# Editing a nanobody against a Sporomusa acyl-CoA thioesterase

The target is an acyl-CoA thioesterase from Sporomusa, or possibly one domain of it.

Target sequence: MNHTENAKEQPAPSQVPFLSEFSKSVGITVEMVTENCSRLHLTTNEGTTNAYGIIHGGVLATLADNCMGIILRAANLPAVTLELAINYLSATKPGDELIADGQVVHFGGSVITTQCMISSTSGKKIAIAKGTFFLRKHQ

Starting nanobody (VHH): QVQLQESGGGLVQAGGSLRLSCKASGITVSTYSMTWYRQAPGKERELVALINSEGYSNTVDSVKGRFTISRDNVQNTVYLEMNNLKPEDTAVYYCNAYNILSGEAYWGQGTQVTVSS

Numbering runs sequentially along each chain, with no antibody scheme. The target's site centres on a helix end (A74, A75) and the following loop (N76 to P78). Around them lie an N-terminal loop, the loop carrying E35 and N36, a strand and turn from V105 to S110, and the C-terminal tail.

All structures and binding outcomes here are predictions, with no experiment behind them. Each candidate is made from the template, the best design so far, and compared with it.

## CDR2 and CDR1 at the helix end

Candidate 1 carries N52H and Y56W, and is thought to be better able to bind the target. Binder H52 keeps the asparagine's hydrogen bond to the target's A74 backbone and its contact with A75, but leaves N76. Binder W56 stays against target E35 and trades T34 for A75. The larger rings may cover the helix end more fully, although this comparison cannot divide the credit. Both edits enter the template.

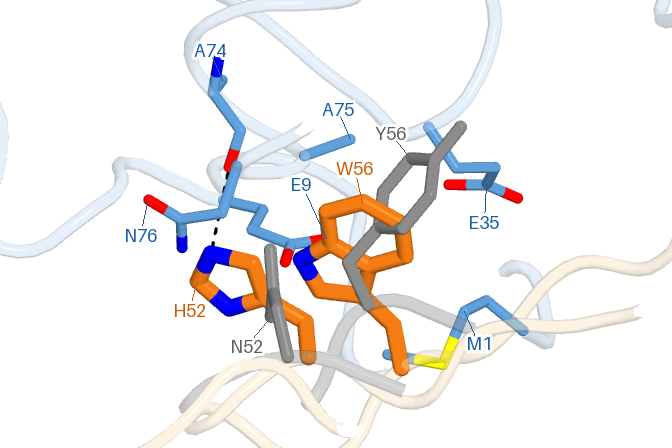
N52H and Y56W near target E35, A74, A75 and N76, with the old binder laid onto the new pose, old side chains gray, new ones orange and target residues blue. Each close-up shows one of several predicted models, with close polar atoms joined by dashes; only those that persist from model to model count as bonds in the text.

With L50M, candidate 2 is predicted to bind less tightly. The binder's leucine rests against target L77 and F107, whereas methionine meets A75 instead, and binder N58 loses its hydrogen bond to target N36. A branched side chain probably fits this hydrophobic patch better than a flexible, linear one. L50 stays.

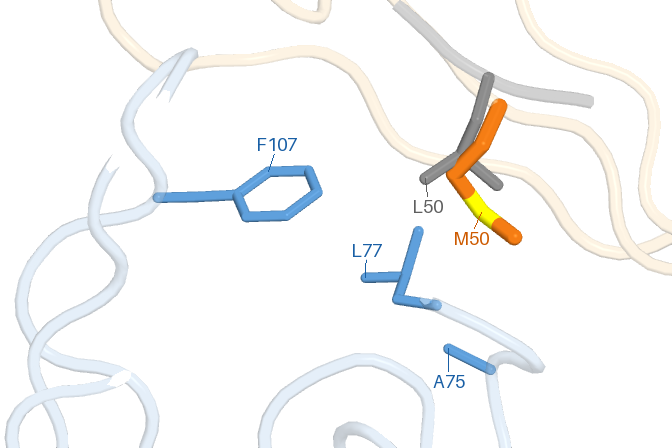
L50M beside target A75, L77 and F107.

Candidate 3, S33K, is computed to be strongly unfavorable. The binder's serine hydrogen-bonds to the target's A75 backbone and touches N76. Lysine bonds to the N76 backbone instead, and the nanobody shifts, separating binder L47, H52 and Y98 from target L77, A75 and P78, respectively. The long side chain seems to fit only at its neighbours' expense, and it is dropped.

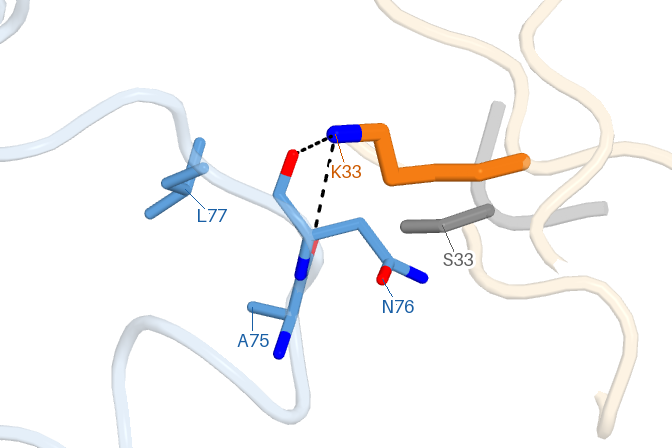
S33K beside target A75, N76 and L77.

Taken on its own, S33N in candidate 4 is modelled as roughly binding-neutral. Asparagine reproduces the serine's bond to the target's A75 backbone and its contact with N76, though binder D61 and I100 lose their packing against target H106 and R73. Another compact hydrogen-bond donor apparently serves about as well. The template keeps S33.

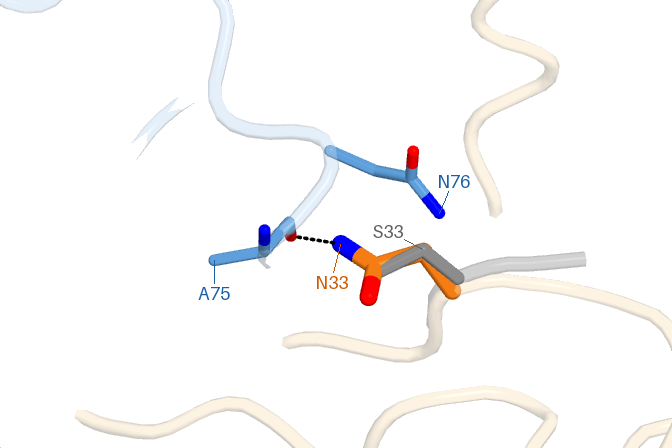
S33N beside target A75 and N76.

## CDR3 and the N-terminal loop

After I100G, in candidate 5, the predicted affinity is higher. Isoleucine lies against target R73 and N76; glycine uses its backbone to hydrogen-bond with N76 and with the main chain of target P13. Nearby, the backbone of binder T31 gains hydrogen bonds to target S14, and binder Y32 settles against P13. Removing the side chain plausibly lets the target's N-terminal loop approach both CDR3 and CDR1. G100 joins H52 and W56 in the template.

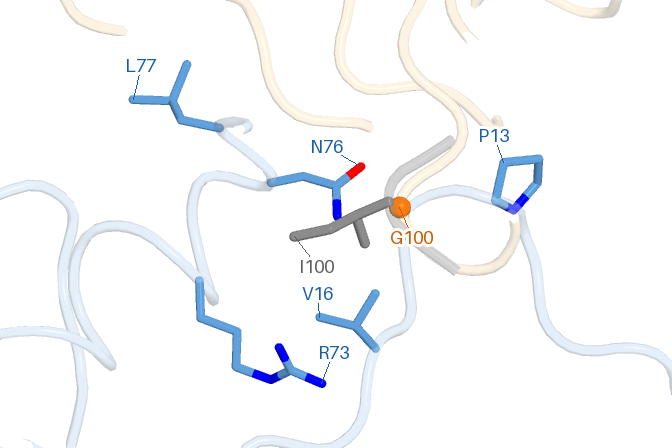
I100G among target P13, V16, R73, N76 and L77.

## CDR2 from the helix end to the strand

Candidate 6 makes the reversal H52N, whose expected effect is to weaken binding. Asparagine keeps the bond to the target's A74 backbone but lacks histidine's packing on A75. Binder T31, Y32 and S53 also lose contacts with target P13 and S14, despite new packing elsewhere by binder L50 and W56. This isolates a benefit of histidine in the present template, perhaps because its ring steadies the neighbouring loops. H52 stays.

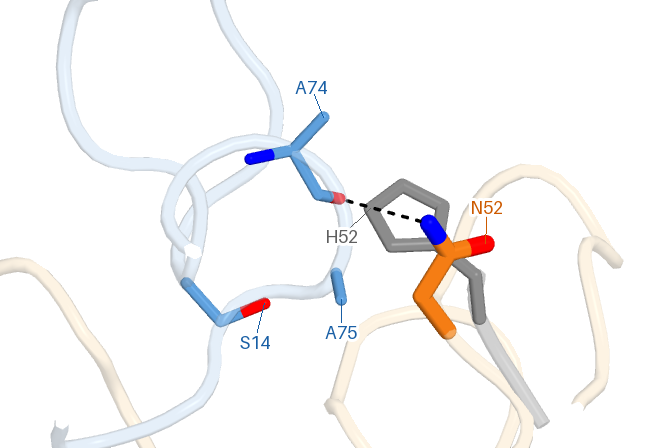
H52N near target S14, A74 and A75.

Candidate 7, the N58M and T59W variant, is thought to be much less able to bind. Binder N58 hydrogen-bonds to target N36 and leans on F107. Methionine keeps F107 and reaches target E35 and A75, but gives up the bond. Binder position 59 only grazes F107 with either side chain. The lost polar partner may matter, or the tryptophan may disturb the binder itself; the contacts do not explain so large a drop. Neither edit is kept.

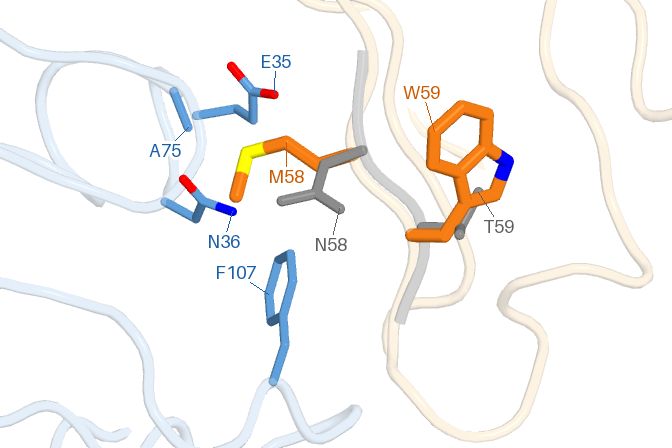
N58M and T59W with target E35, N36, A75 and F107.

## CDR1 and CDR3 across the loops and tail

With T31K, candidate 8 is predicted to bind about as tightly as the template. The backbone bonds from binder T31 to target S14 give way to glancing contact with A12, P13 and S14. A backbone bond to target N76 passes from binder G100 to Y98, and binder W107 loses its packing on target H138. The S14 bonds therefore seem dispensable in this setting. T31 is retained.

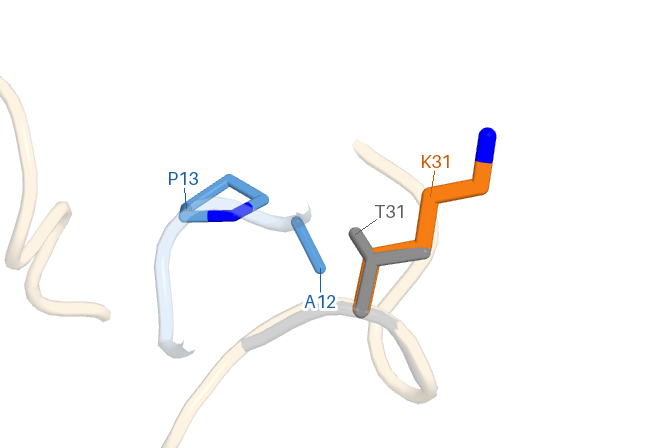
T31K beside target A12 and P13.

For candidate 9, S33P, the computed effect on binding is strongly unfavorable. Proline still touches target N76 but has no donor for the A75 backbone. The binder moves, its T31 losing the bonds to target S14 and its H52 leaving A75. Both the missing hydroxyl and proline's constraint on the backbone could contribute. The template is unchanged.

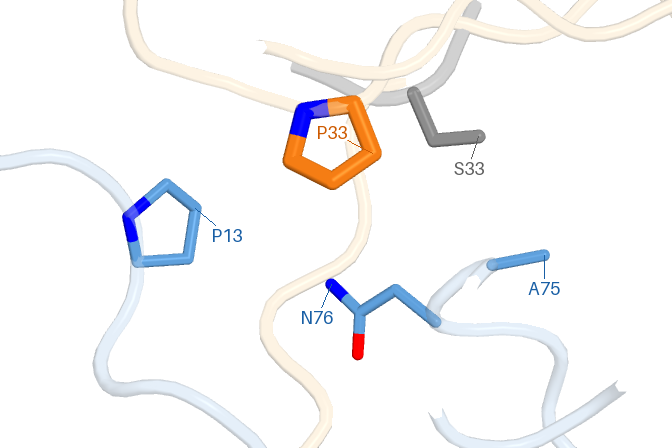
S33P near target P13, A75 and N76.

Taken together, T59D and A105L in candidate 10 are modelled as disfavoring binding. Binder position 59 remains at the fringe of target F107. Binder A105 scarcely reaches the target's tail, while leucine presses against target P78, K137 and H138, and binder Y98 gains contacts with target N76, L77 and R136. Meanwhile, binder T31 and S53 lose their bonds to target S14. Extra bulk at the tail may draw the binder off the N-terminal loop, but the new charge at 59 could also be responsible. Both edits are dropped.

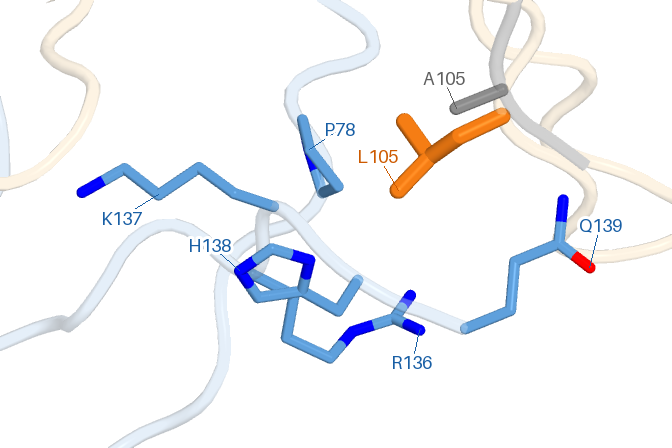
A105L among target P78, R136, K137, H138 and Q139.

After S33N and N99S, in candidate 11, the predicted affinity is lower. Binder N33 again preserves the serine's contacts with target A75 and N76. Binder N99 rests on target P13, which the shorter serine hardly reaches. Binder T31 also loses its bonds to target S14, and binder Y98 leaves target P78. Since S33N alone is about neutral, suspicion falls on N99S, although that comparison uses an earlier template. S33 and N99 stay.

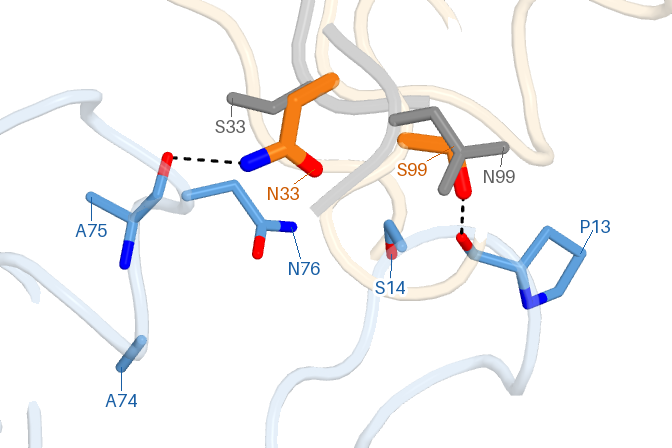
S33N and N99S with target P13, S14, A74, A75 and N76.

Candidate 12 carries Y98F, whose expected effect is to leave binding much as it is. Either ring lies against target N76 and P78, suggesting that the aromatic surface matters more than the hydroxyl. Binder G100 loses its bond to target N76, and binder W107 its packing on target H138, at little apparent cost. The template keeps Y98.

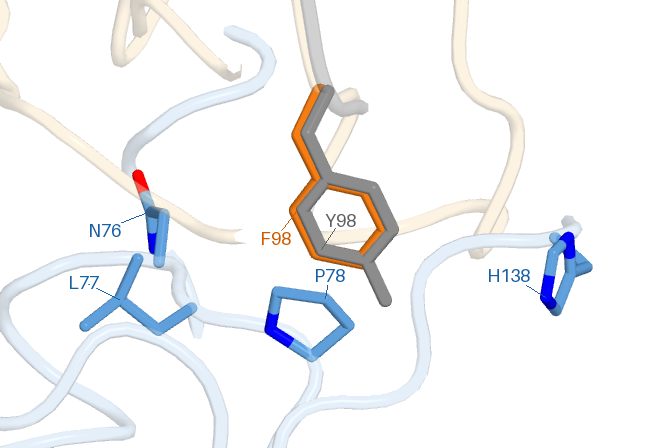
Y98F beside target N76, L77, P78 and H138.

Candidate 13, the S33W and T35R variant, is thought to be far less able to bind. In the template, binder S33 bonds to the target's A75 backbone and binder T35 just brushes target L77. The variant cannot be placed reliably on the target, so its contacts are unknown. Crowding by these large side chains is a reasonable guess, with neither singled out. Both edits are discarded.

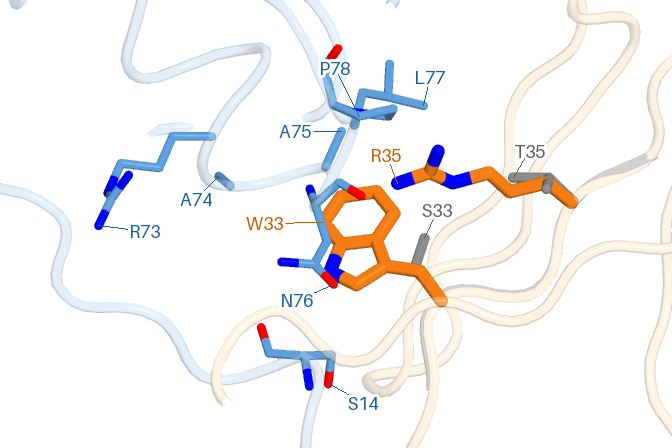
S33W and T35R, with the variant laid onto the template's pose, near target S14 and R73 to P78.

With S33R, candidate 14 is predicted to bind much less tightly. Arginine replaces the serine's bond to the target's A75 backbone with bonds to the N76 backbone and H138. At the same time, binder Y32 and N99 leave target P13, and binder T31 loses its main-chain pairing with target S14. As with lysine, a long side chain finds new partners but seems to unsettle the surrounding interface. S33 stays.

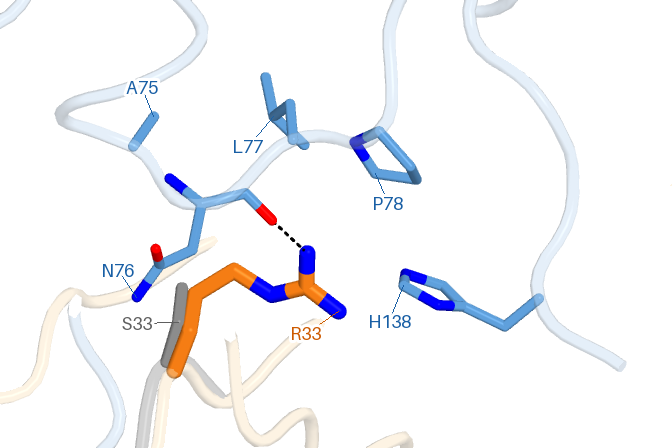
S33R near target A75 to P78 and H138, with the old binder laid onto the new pose.

Candidate 15, T31G, is computed to be unfavorable. Where threonine bonds through its backbone to target S14, glycine holds no lasting contact. Binder S53 also loses its bond to S14, and binder G100 its bonds to target P13 and N76. Because lysine is tolerated here even without the S14 bonds, the likelier cause is that glycine's flexibility loosens CDR1 and its neighbours. The edit is not kept.

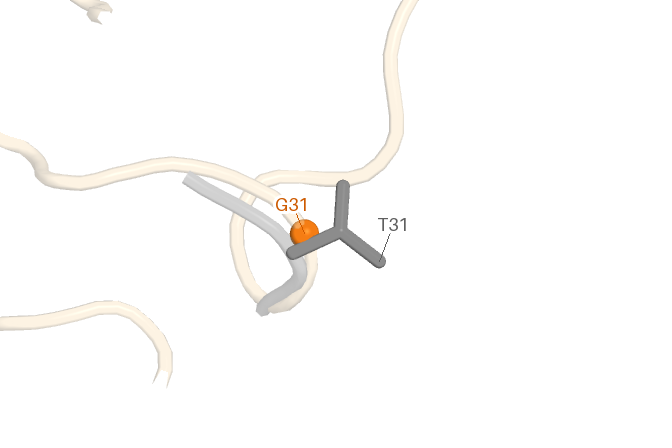
T31G, with the old binder laid onto the new pose and no target residue near enough to draw.

## The whole interface

The best design is candidate 5, carrying N52H, Y56W and I100G. It is predicted to bind far better than the starting nanobody, and its interface is modelled with confidence.

Final sequence: QVQLQESGGGLVQAGGSLRLSCKASGITVSTYSMTWYRQAPGKERELVALIHSEGWSNTVDSVKGRFTISRDNVQNTVYLEMNNLKPEDTAVYYCNAYNGLSGEAYWGQGTQVTVSS

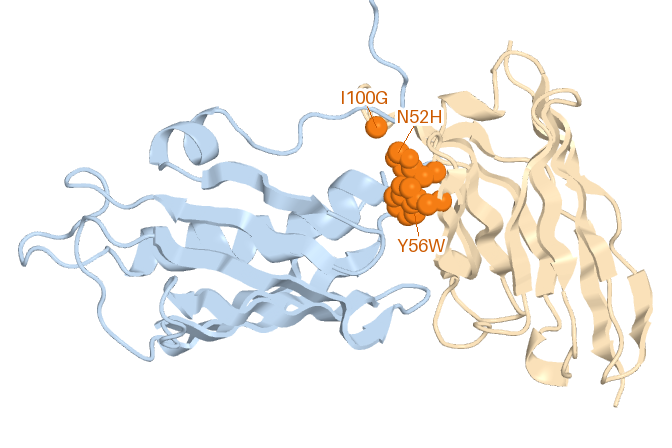
The final complex, with the target pale blue, the binder pale orange and the edits N52H, Y56W and I100G as orange spheres.

At the target's helix end, the predictions favor a compact donor at binder position 33 that reaches the A75 backbone, such as serine or asparagine. They also favor histidine at binder 52, accompanied by W56, whose separate contribution is untested. Toward the target's P13 and S14, they favor glycine at binder 100, threonine or lysine at 31, and probably asparagine at 99. Either tyrosine or phenylalanine at binder 98 covers target N76 and P78.

On the strand side, the favored design keeps binder L50 against target L77 and binder N58 bonded to target N36. The binder's framework residues L47, V60 and D61 engage target H106 to G109, although no edit tests them.

The predictions argue against lysine, arginine or proline at binder 33, glycine at 31 and methionine at 50, and against the pairs S33W with T35R, N58M with T59W, T59D with A105L, and S33N with N99S. Overall, they favor a binder that holds the helix end and the N-terminal loop together over one that gains local contacts while letting either slip.